The target is a PTS EIIB type-3 domain-containing protein from Enterococcaceae, and the sequence used may be just one domain of it. The site combines loops bearing tyrosine, proline and other nonpolar side chains with helices carrying lysines and aspartates.

Target sequence: MMKKIAFVLYGKQLVSVTYIGGLPYTKDLEKKLQAALADTYEVTFKWEEALKNQTVDALIIPEPFMPILNEGNIPEIKVPAHLLLDKQVVEVKRIIDEFFY

The starting binder, an antibody Fv: VH: QVQLVQSGAEVKKPGASVKVSCKASGYTFTDSDIHWVRQAPGQRLEWMGWILILISYTKYSQKFQGRVTITRDTSASTAYMELSSLRSEDTAVYYCAGVDLNIPNLSALHYWGQGTLVTVSS VL: DIQMTQSPSTLSASVGDRVTITCRASQSIDDELAWYQQKPGKAPKLLIYDASTLASGVPSRFSGSGSGTEFTLTISSLQPDDFATYYCQQIFDSLTTFGQGTKVEIK

A model of the two together, with the target as the first chain:
């Protein structure tokens, strides 16, 4: 069964938690991540929905961004933000693979 | 209320450098990015580069690569743009600009500084 | 770099006219396009982002449309405050670029 992952690239949790900044210019990155990861993982970028519904096996979080409120205790895989900004999707995949395999 | 306030006008000689400051207030500076955009008299807007404040990650327009350096001081909520090896073609108004942190997918430039005129003349 | 080409470069219009400005991208940028208004001696002002979303406080006579490579800014009934230069910007790629501008002048 293919592992499901959600990328926490941007979004706000304003009401009860710390304000979270996000990565800009993510549309091209999302396409590249989907292409690089789709043979191994089910990928979503709607991480708030995935967290609320508990539908993924891990959250991929850029470092050193502020923590999200993760009440469901979904495993968090920290990825250096510069790898995402530079679109180094092969190295991102290696980090995720190390966590699961 | 979000504000971006820039340093004052400067007159420089060819070959010198200029460093323009941009002080931010009214939001969490470290959650933002700052862009630098210039406009020569009567000319189009020209993007120079940007910085993602939290990690000091920068990208520069190819035209300015090697001459521009964008930095920040998080304790002063201030970004800087330094342009070296100035020539007369660099005479322009230099703007800093930022995103609205309340909008998901932070890419459009909602807040603009007042602009800084840099004049390069002999 | 993604090139942004605006047309027309200059447009003469009267108060009350419907004004349309176009912006073309050299490759698909999905809906990642912003529109700005600039008056002489002032910083640009954001009007529209993501091709069609009005920025806060922008009058409803401004609208944007398009996706892919072709985009339009429309002013439904031109007001005296709307005589300005308008710029598009692709915000799809982090090496963002502006169009050359369209000056809207009084007829």
């Amino acid at each position: 069964m293919m592992k499901k992952i959600a990328f926490v690239l941007y979004g706000k949790q304003l009401v009860s938690v710390t304000y979270i900044g996000g990565l800009p210019y993510t549309k091209d990155l999302e396409k590249k991540l989907q292409a690089a990861l789709a043979d191994t993982y089910e990928v979503t970028f709607k991480w708030e929905e995935a967290l609320k519904n508990q539908t993924v096996d891990a959250l991929i979080i850029p470092e050193p961004f502020m923590p999200i409120l993760n009440e469901g205790n979904i495993p968090e895989i920290k990825v250096p933000a510069h790898l995402l900004l530079d679109k180094q999707v092969v190295e991102v995949k290696r980090i995720i693979d190390e966590f699961f395999y | 209320q979000v504000q971006l306030v820039q340093s004052g006008a400067e007159v420089k000689k060819p070959g010198a450098s200029v460093k323009v400051s941009c002080k931010a207030s009214g939001y969490t500076f470290t959650d933002s990015d700052i862009h630098w955009v210039r406009q020569a008299p009567g000319q189009r807007l020209e993007w120079m580069g940007w910085i993602l404040i939290l990690i000091s990650y920068t990208k520069y327009s190819q035209k300015f690569q090697g001459r521009v350096t964008i930095t920040r001081d998080t304790s002063a909520s201030t970004a800087y743009m330094e342009l070296s090896s100035l020539r007369s073609e660099d005479t322009a108004v230099y703007y800093c600009a930022g995103v609205d942190l309340n909008i998901p997918n932070l890419s459009a430039l909602h807040y603009w500084g007042q602009g800084t005129l840099v004049t390069v003349s002999s | 770099d993604i090139q942004m080409t605006q047309s027309p470069s200059t447009l003469s219009a009267s108060v009350g006219d419907r004004v349309t400005i176009t912006c073309r991208a050299s490759q698909s940028i999905d809906d990642e396009l912003a529109w700005y208004q600039q008056k002489p001696g002032k910083a640009p002002k954001l009007l529209i982002y993501d091709a069609s979303t009005l920025a806060s406080g922008v009058p409803s006579r401004f609208s944007g449309s398009g996706s892919g490579t072709e985009f339009t800014l429309t002013i439904s009934s031109l007001q005296p405050d709307d005589f300005a230069t308008y710029y598009c910007q692709q915000i799809f790629d982090s090496l963002t670029t502006f169009g050359q501008g369209t000056k809207v002048e009084i007829k």

All structures and outcomes here are computed, by predicting each complex and assessing its interface, rather than measured. Binder residues carry H: or L: for the heavy or light chain, numbered sequentially along each, and target residues have no prefix. Each variant is made from, and compared with, the working design, the best so far.

## Serine at H:102

What does H:N102S do, given that H:Asn102 only grazes Lys12 and Tyr19?

It is predicted to be neutral and is not kept. The serine finds no lasting partner, so the exchange probably gives up little.

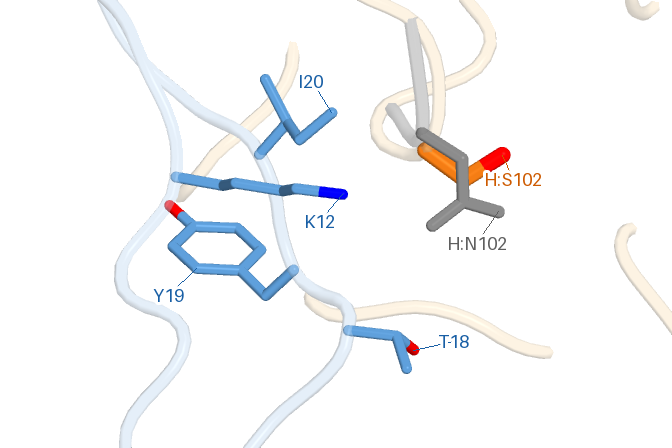
H:N102S near Lys12, Thr18, Tyr19 and Ile20, with the old side chain gray, the new one orange and target residues blue. Only one of the repeated predictions is pictured each time, with dashes for its possible hydrogen bonds; the text counts only contacts that most of the models share.

## Changes across three loops

How does H:Y57K + H:L101Y + H:N105Y + L:I91N fare? H:Tyr57 lies against Leu85 and hydrogen-bonds to Asp86, and H:Leu101 rests on Tyr19. H:Asn105 skims Tyr10, Thr26 and Lys27, as L:Ile91 does Tyr25.

The calculation disfavors it, and the starting design stays. The complex cannot be modelled reliably, so contacts offer no explanation.

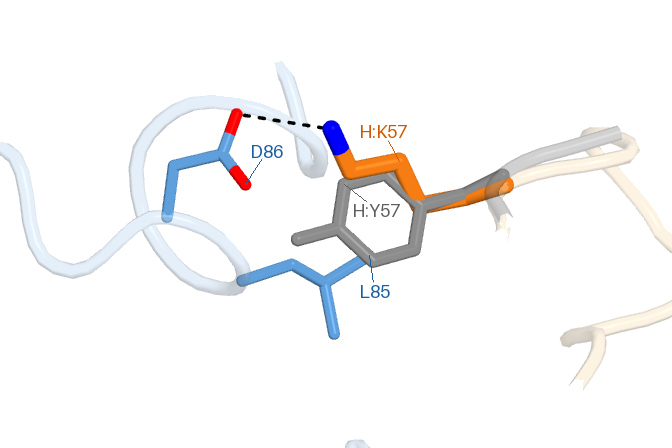
H:Y57K beside target Leu85 and Asp86.

## Glycine and lysine near Tyr19

What about H:D31G + H:N102K, where H:Asp31 leans on Tyr19 and H:Asn102 brushes Lys12 and Tyr19?

The pair is predicted to be beneficial and enters the working design. H:Lys102 reaches Thr18, while H:Gly31 hardly meets Tyr19. Lysine's length may supply a contact that asparagine and serine miss, though either substitution could be responsible.

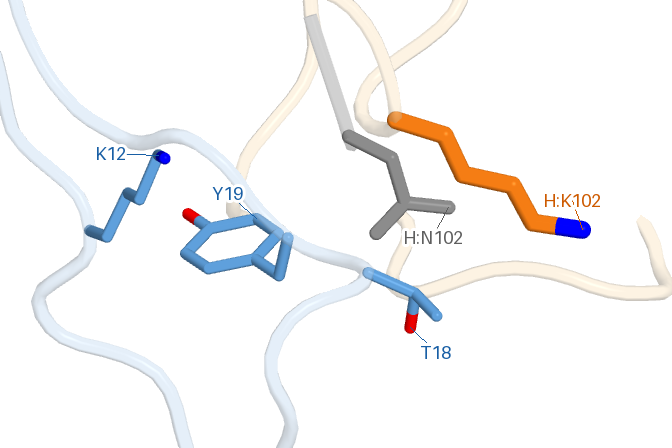
H:N102K with target Lys12, Thr18 and Tyr19.

## The CDR-H3 tip and L:94

Does H:K102N + H:I103F + H:P104T + L:S94T help? H:Lys102 touches Thr18 and L:Ser94 touches Tyr25, while H:Ile103 and H:Pro104 have no consistent partner.

The modelled interaction gets weaker, and the variant is dropped. L:Thr94 still meets Tyr25, but none of the new heavy-chain residues engages the target. Losing the Thr18 contact, and that of H:Leu106 with Pro24, may account for this.

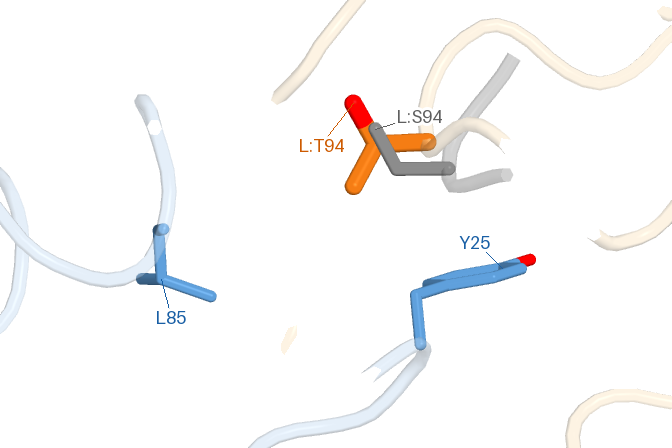
L:S94T with target Tyr25 and Leu85.

## Redistributing acidic residues

What follows from H:D33S + H:L54D + L:D30E + L:F92D? H:Asp33 grazes Pro24, H:Leu54 covers Pro64 and Phe65, L:Asp30 forms a salt bridge with Lys31, and L:Phe92 lies along Lys27 and Asp28.

This variant is predicted to destabilize the complex and is set aside. The binder shifts, and L:Glu30 pairs with both lysines, but H:Asp54 keeps only Phe65 and L:Asp92 merely skims Tyr25. Replacing nonpolar surfaces with carboxylates plausibly costs more than the added salt bridge returns.

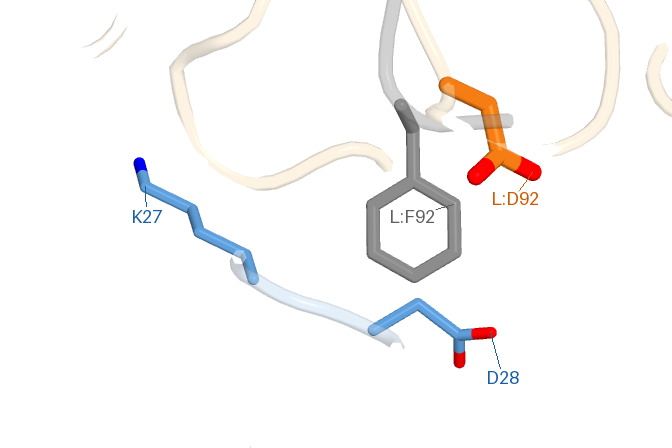
L:F92D beside target Lys27 and Asp28.

## A hydroxyl and a charge

What happens with H:Y57F + L:D31K? H:Tyr57 contacts Leu85 and hydrogen-bonds to Asp86, and L:Asp31 pairs with Lys27.

The calculation disfavors the pair, so neither is kept. H:Phe57 retains the packing without the hydrogen bond, and H:Lys59 picks up Asp86. Lys27 loses its salt bridges to both L:31 and L:Glu32, suggesting that a positive charge suits this spot poorly.

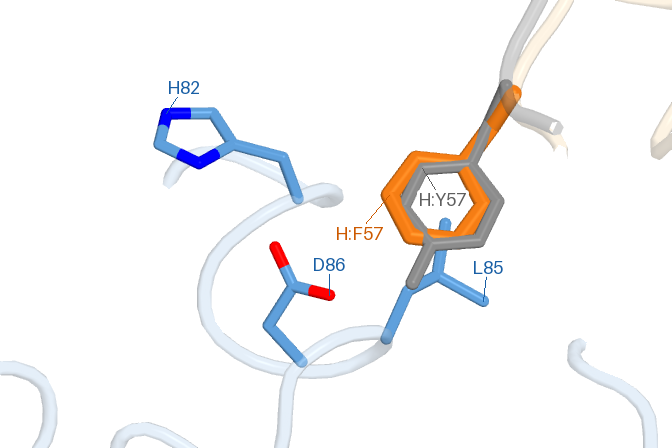
H:Y57F with target His82, Leu85 and Asp86.

## Two leucines, H:31 and L:94

How does the complex respond to H:G31E + H:L52G + H:L106V + L:S94T? H:Leu52 sits against Phe65 and Leu85, H:Leu106 against Gly22 and Pro24, and L:Ser94 against Tyr25. H:Gly31 just reaches Tyr19.

The modelled interaction gets much weaker, and the working design stands. The binder moves, all three new heavy-chain residues lack steady contacts, and L:Thr94 and H:Trp50 are off Tyr25. Removing the leucines' nonpolar bulk is a likely contributor.

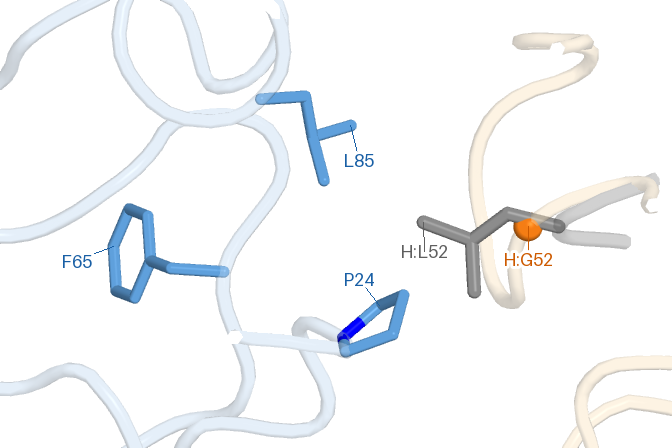
H:L52G amid target Pro24, Phe65 and Leu85.

## Phenylalanine and arginine

What comes of H:L54F + H:L106R, when H:Leu54 touches Pro64 and Phe65 and H:Leu106 touches Gly22 and Pro24?

Together they are predicted to stabilize the complex, and both are carried forward. H:Phe54 keeps the leucine's partners and adds Ile20, while H:Arg106 hydrogen-bonds to the Gly22 backbone. A broad ring suits a nonpolar patch and arginine suits exposed carbonyls, so both may contribute.

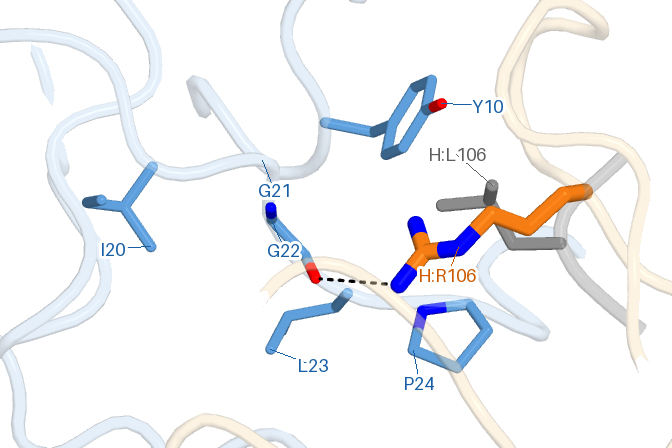
H:L106R beside target Tyr10 and the stretch from Ile20 to Pro24.

## Around Tyr25 and Asp86

Where does H:Y57I + H:S107G + L:I91T + L:L95P lead? H:Tyr57 engages Leu85 and Asp86, H:Ser107 rests on Tyr25, L:Ile91 grazes that ring, and L:Leu95 has no regular partner.

Favored by the calculation, this becomes the working design. The binder settles differently, with H:Ile57 on Pro64. Tyr25 takes a hydrogen bond from the H:Gly107 backbone and meets L:Thr91 and H:Trp47, though it loses H:Trp50 and a hydrogen bond to H:His35. Smaller side chains may permit this new fit.

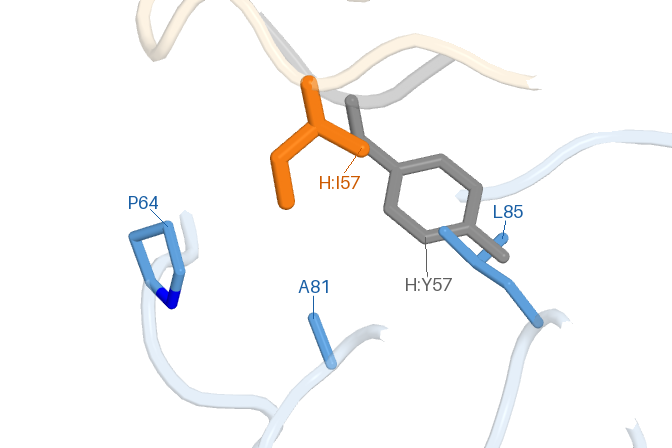
H:Y57I near target Pro64, Ala81 and Leu85, with the old binder laid onto the new pose.

## Alanine at H:33

Can H:D33A matter when H:Asp33 now makes no steady contact with the target?

It is predicted to be beneficial and is retained. The alanine has no direct partner either, but H:Trp50 regains Tyr25, and H:Arg106 gains packing on Gly22 and a hydrogen bond to the Leu23 backbone. The effect seems indirect: removing a carboxylate may let nearby side chains settle.

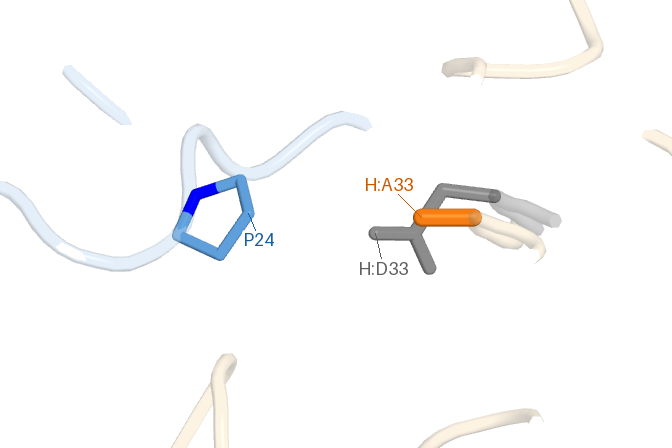
H:D33A near target Pro24.

## Two basic residues

What is the effect of H:K59I + H:R106N? H:Lys59 bonds to the Leu85 backbone and pairs with Asp86. H:Arg106 lies across Tyr10 and Gly22 to Pro24, hydrogen-bonding to Thr26 and the Leu23 backbone.

The variant is predicted to be strongly deleterious and is discarded. H:Ile59 offers only packing against Leu85, H:Asn106 loses hold of the target, and the backbone bond between H:Leu101 and Tyr19 disappears. Isoleucine cannot replace lysine's polar bonds, and asparagine is probably too short to replace arginine.

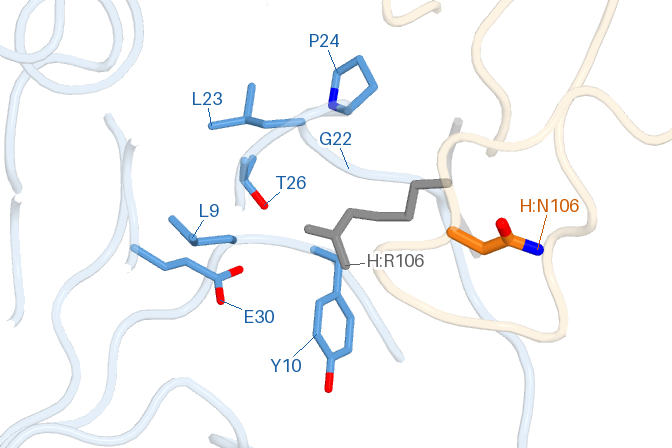
H:R106N with target Tyr10, Gly22, Leu23, Pro24 and Thr26.

## Three charges and a ring

How about H:L52E + H:P104D + H:G107R + L:T96F? H:Leu52 now covers Gly21 and Gly22, H:Pro104 meets Tyr19, and Tyr25 is held by the H:Gly107 backbone and L:Thr96.

The calculation strongly disfavors it, leaving the working design in place. No trustworthy arrangement emerges, so crowding around Tyr25 and burial of charge are only conjectures.

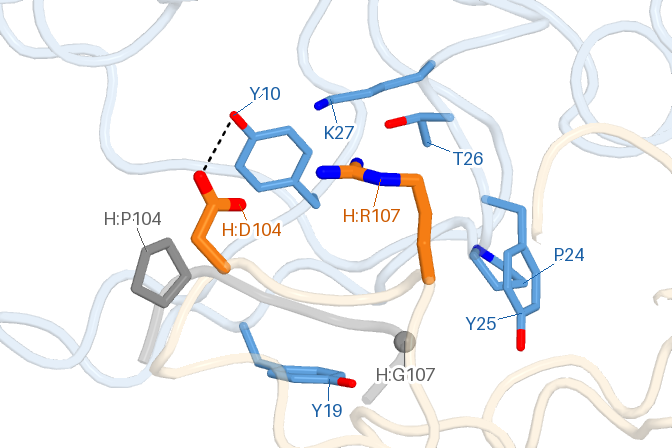
H:G107R + H:P104D with target Tyr10, Tyr19 and Pro24 to Lys27.

## Tyrosine at H:57

What does the reversion H:I57Y do, with H:Ile57 resting on Pro64?

The modelled interaction becomes far weaker, so isoleucine stays. Tyrosine contacts His82, Leu85 and Asp86 and recovers its hydrogen bond, yet the binder shifts. H:His35 loses Pro24, H:Leu52 loses Gly21 and H:Phe54 loses Met66. Good local contacts apparently come at the expense of the wider fit.

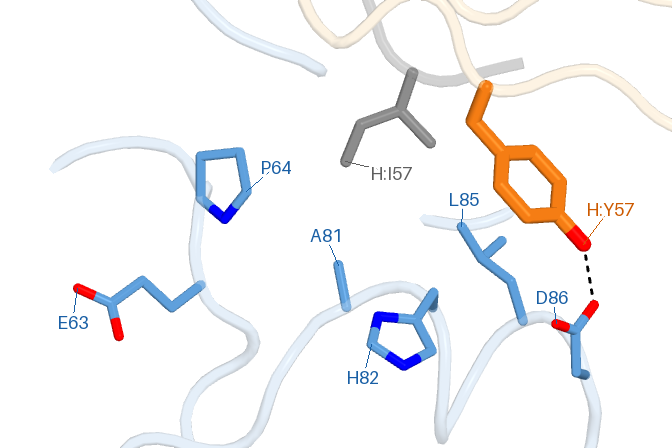
H:I57Y with target Pro64, His82, Leu85 and Asp86.

## Nonpolar exchanges in both chains

How is H:I55V + L:F92L received? H:Ile55 contacts Pro64 and Phe65. L:Phe92 spreads over Lys27, Asp28 and Lys31, with backbone hydrogen bonds to the first two.

It is predicted to destabilize the complex greatly and is not adopted. H:Val55 keeps both partners, but L:Leu92 only brushes Tyr25 and Asp28 as the binder moves. That points toward the lost ring, although this variant cannot separate the substitutions.

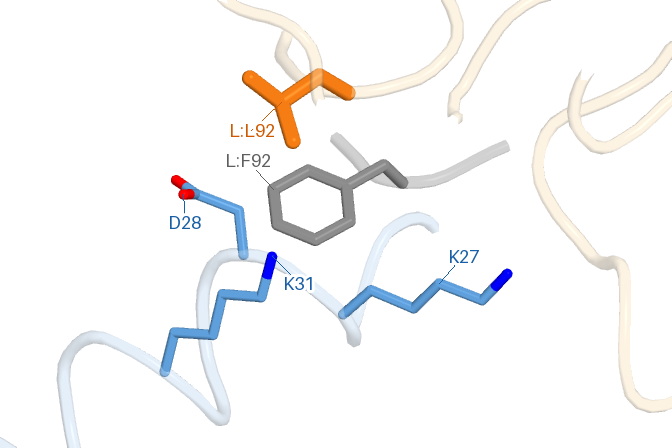
L:F92L beside target Lys27, Asp28 and Lys31.

## Swapping isomers

Does branching matter in H:I55L + H:L109I? H:Ile55 lies on Pro64 and Phe65, and H:Leu109 skims Tyr25.

The pair is heavily disfavored by the calculation and is dropped. H:Leu55 keeps only Pro64, H:Ile109 has no steady partner, and other residues lose contacts with Tyr25, Gly21 and Met66. Size and polarity are essentially unchanged, so shape is the likely cause.

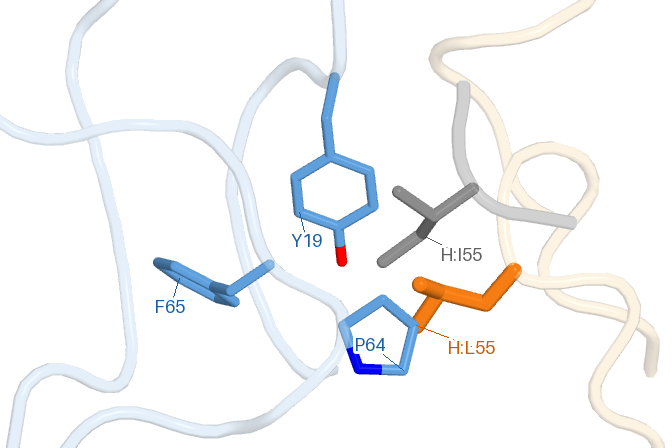
H:I55L with target Tyr19, Pro64 and Phe65.

## The resulting design

The best design, predicted to be far better than the start, carries H:D31G + H:D33A + H:L54F + H:Y57I + H:N102K + H:L106R + H:S107G + L:I91T + L:L95P. Its interface is modelled with confidence.

Final sequence: VH: QVQLVQSGAEVKKPGASVKVSCKASGYTFTGSAIHWVRQAPGQRLEWMGWILIFISITKYSQKFQGRVTITRDTSASTAYMELSSLRSEDTAVYYCAGVDLKIPNRGALHYWGQGTLVTVSS VL: DIQMTQSPSTLSASVGDRVTITCRASQSIDDELAWYQQKPGKAPKLLIYDASTLASGVPSRFSGSGSGTEFTLTISSLQPDDFATYYCQQTFDSPTTFGQGTKVEIK

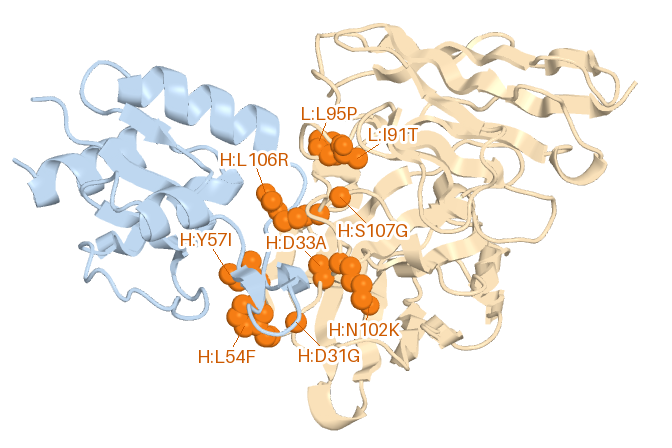
The whole final complex, with the target pale blue, the binder pale orange and side chains that differ from the start as orange spheres.

## What does this target want from a binder?

The predictions favor enclosing Tyr25 with H:His35, H:Trp50 and the compact L:Thr91 and L:Thr96, with hydrogen bonds from L:Gln89 and the H:Gly107 backbone. They also favor a nonpolar CDR-H2 face: H:Leu52 over Gly21 and Gly22, aromatic H:Phe54 on Met66, and branched isoleucines at H:55 and H:57 against Pro64.

Long basic side chains suit H:106, along Gly22 to Thr26, and H:59, beside Asp86. In the light chain, aromatic L:Phe92 covers the Lys27 helix, while acidic L:Asp30 and L:Asp93 pair with Lys31 and Lys87.

The clearest preferences, each tested alone, are alanine over aspartate at H:33 and isoleucine over tyrosine at H:57 in the final setting. With less certainty, because the substitutions come in groups, the predictions argue against shortening H:52 or H:106, removing the L:92 ring, reshaping H:55, placing lysine near Lys27, and adding bulk around Tyr25.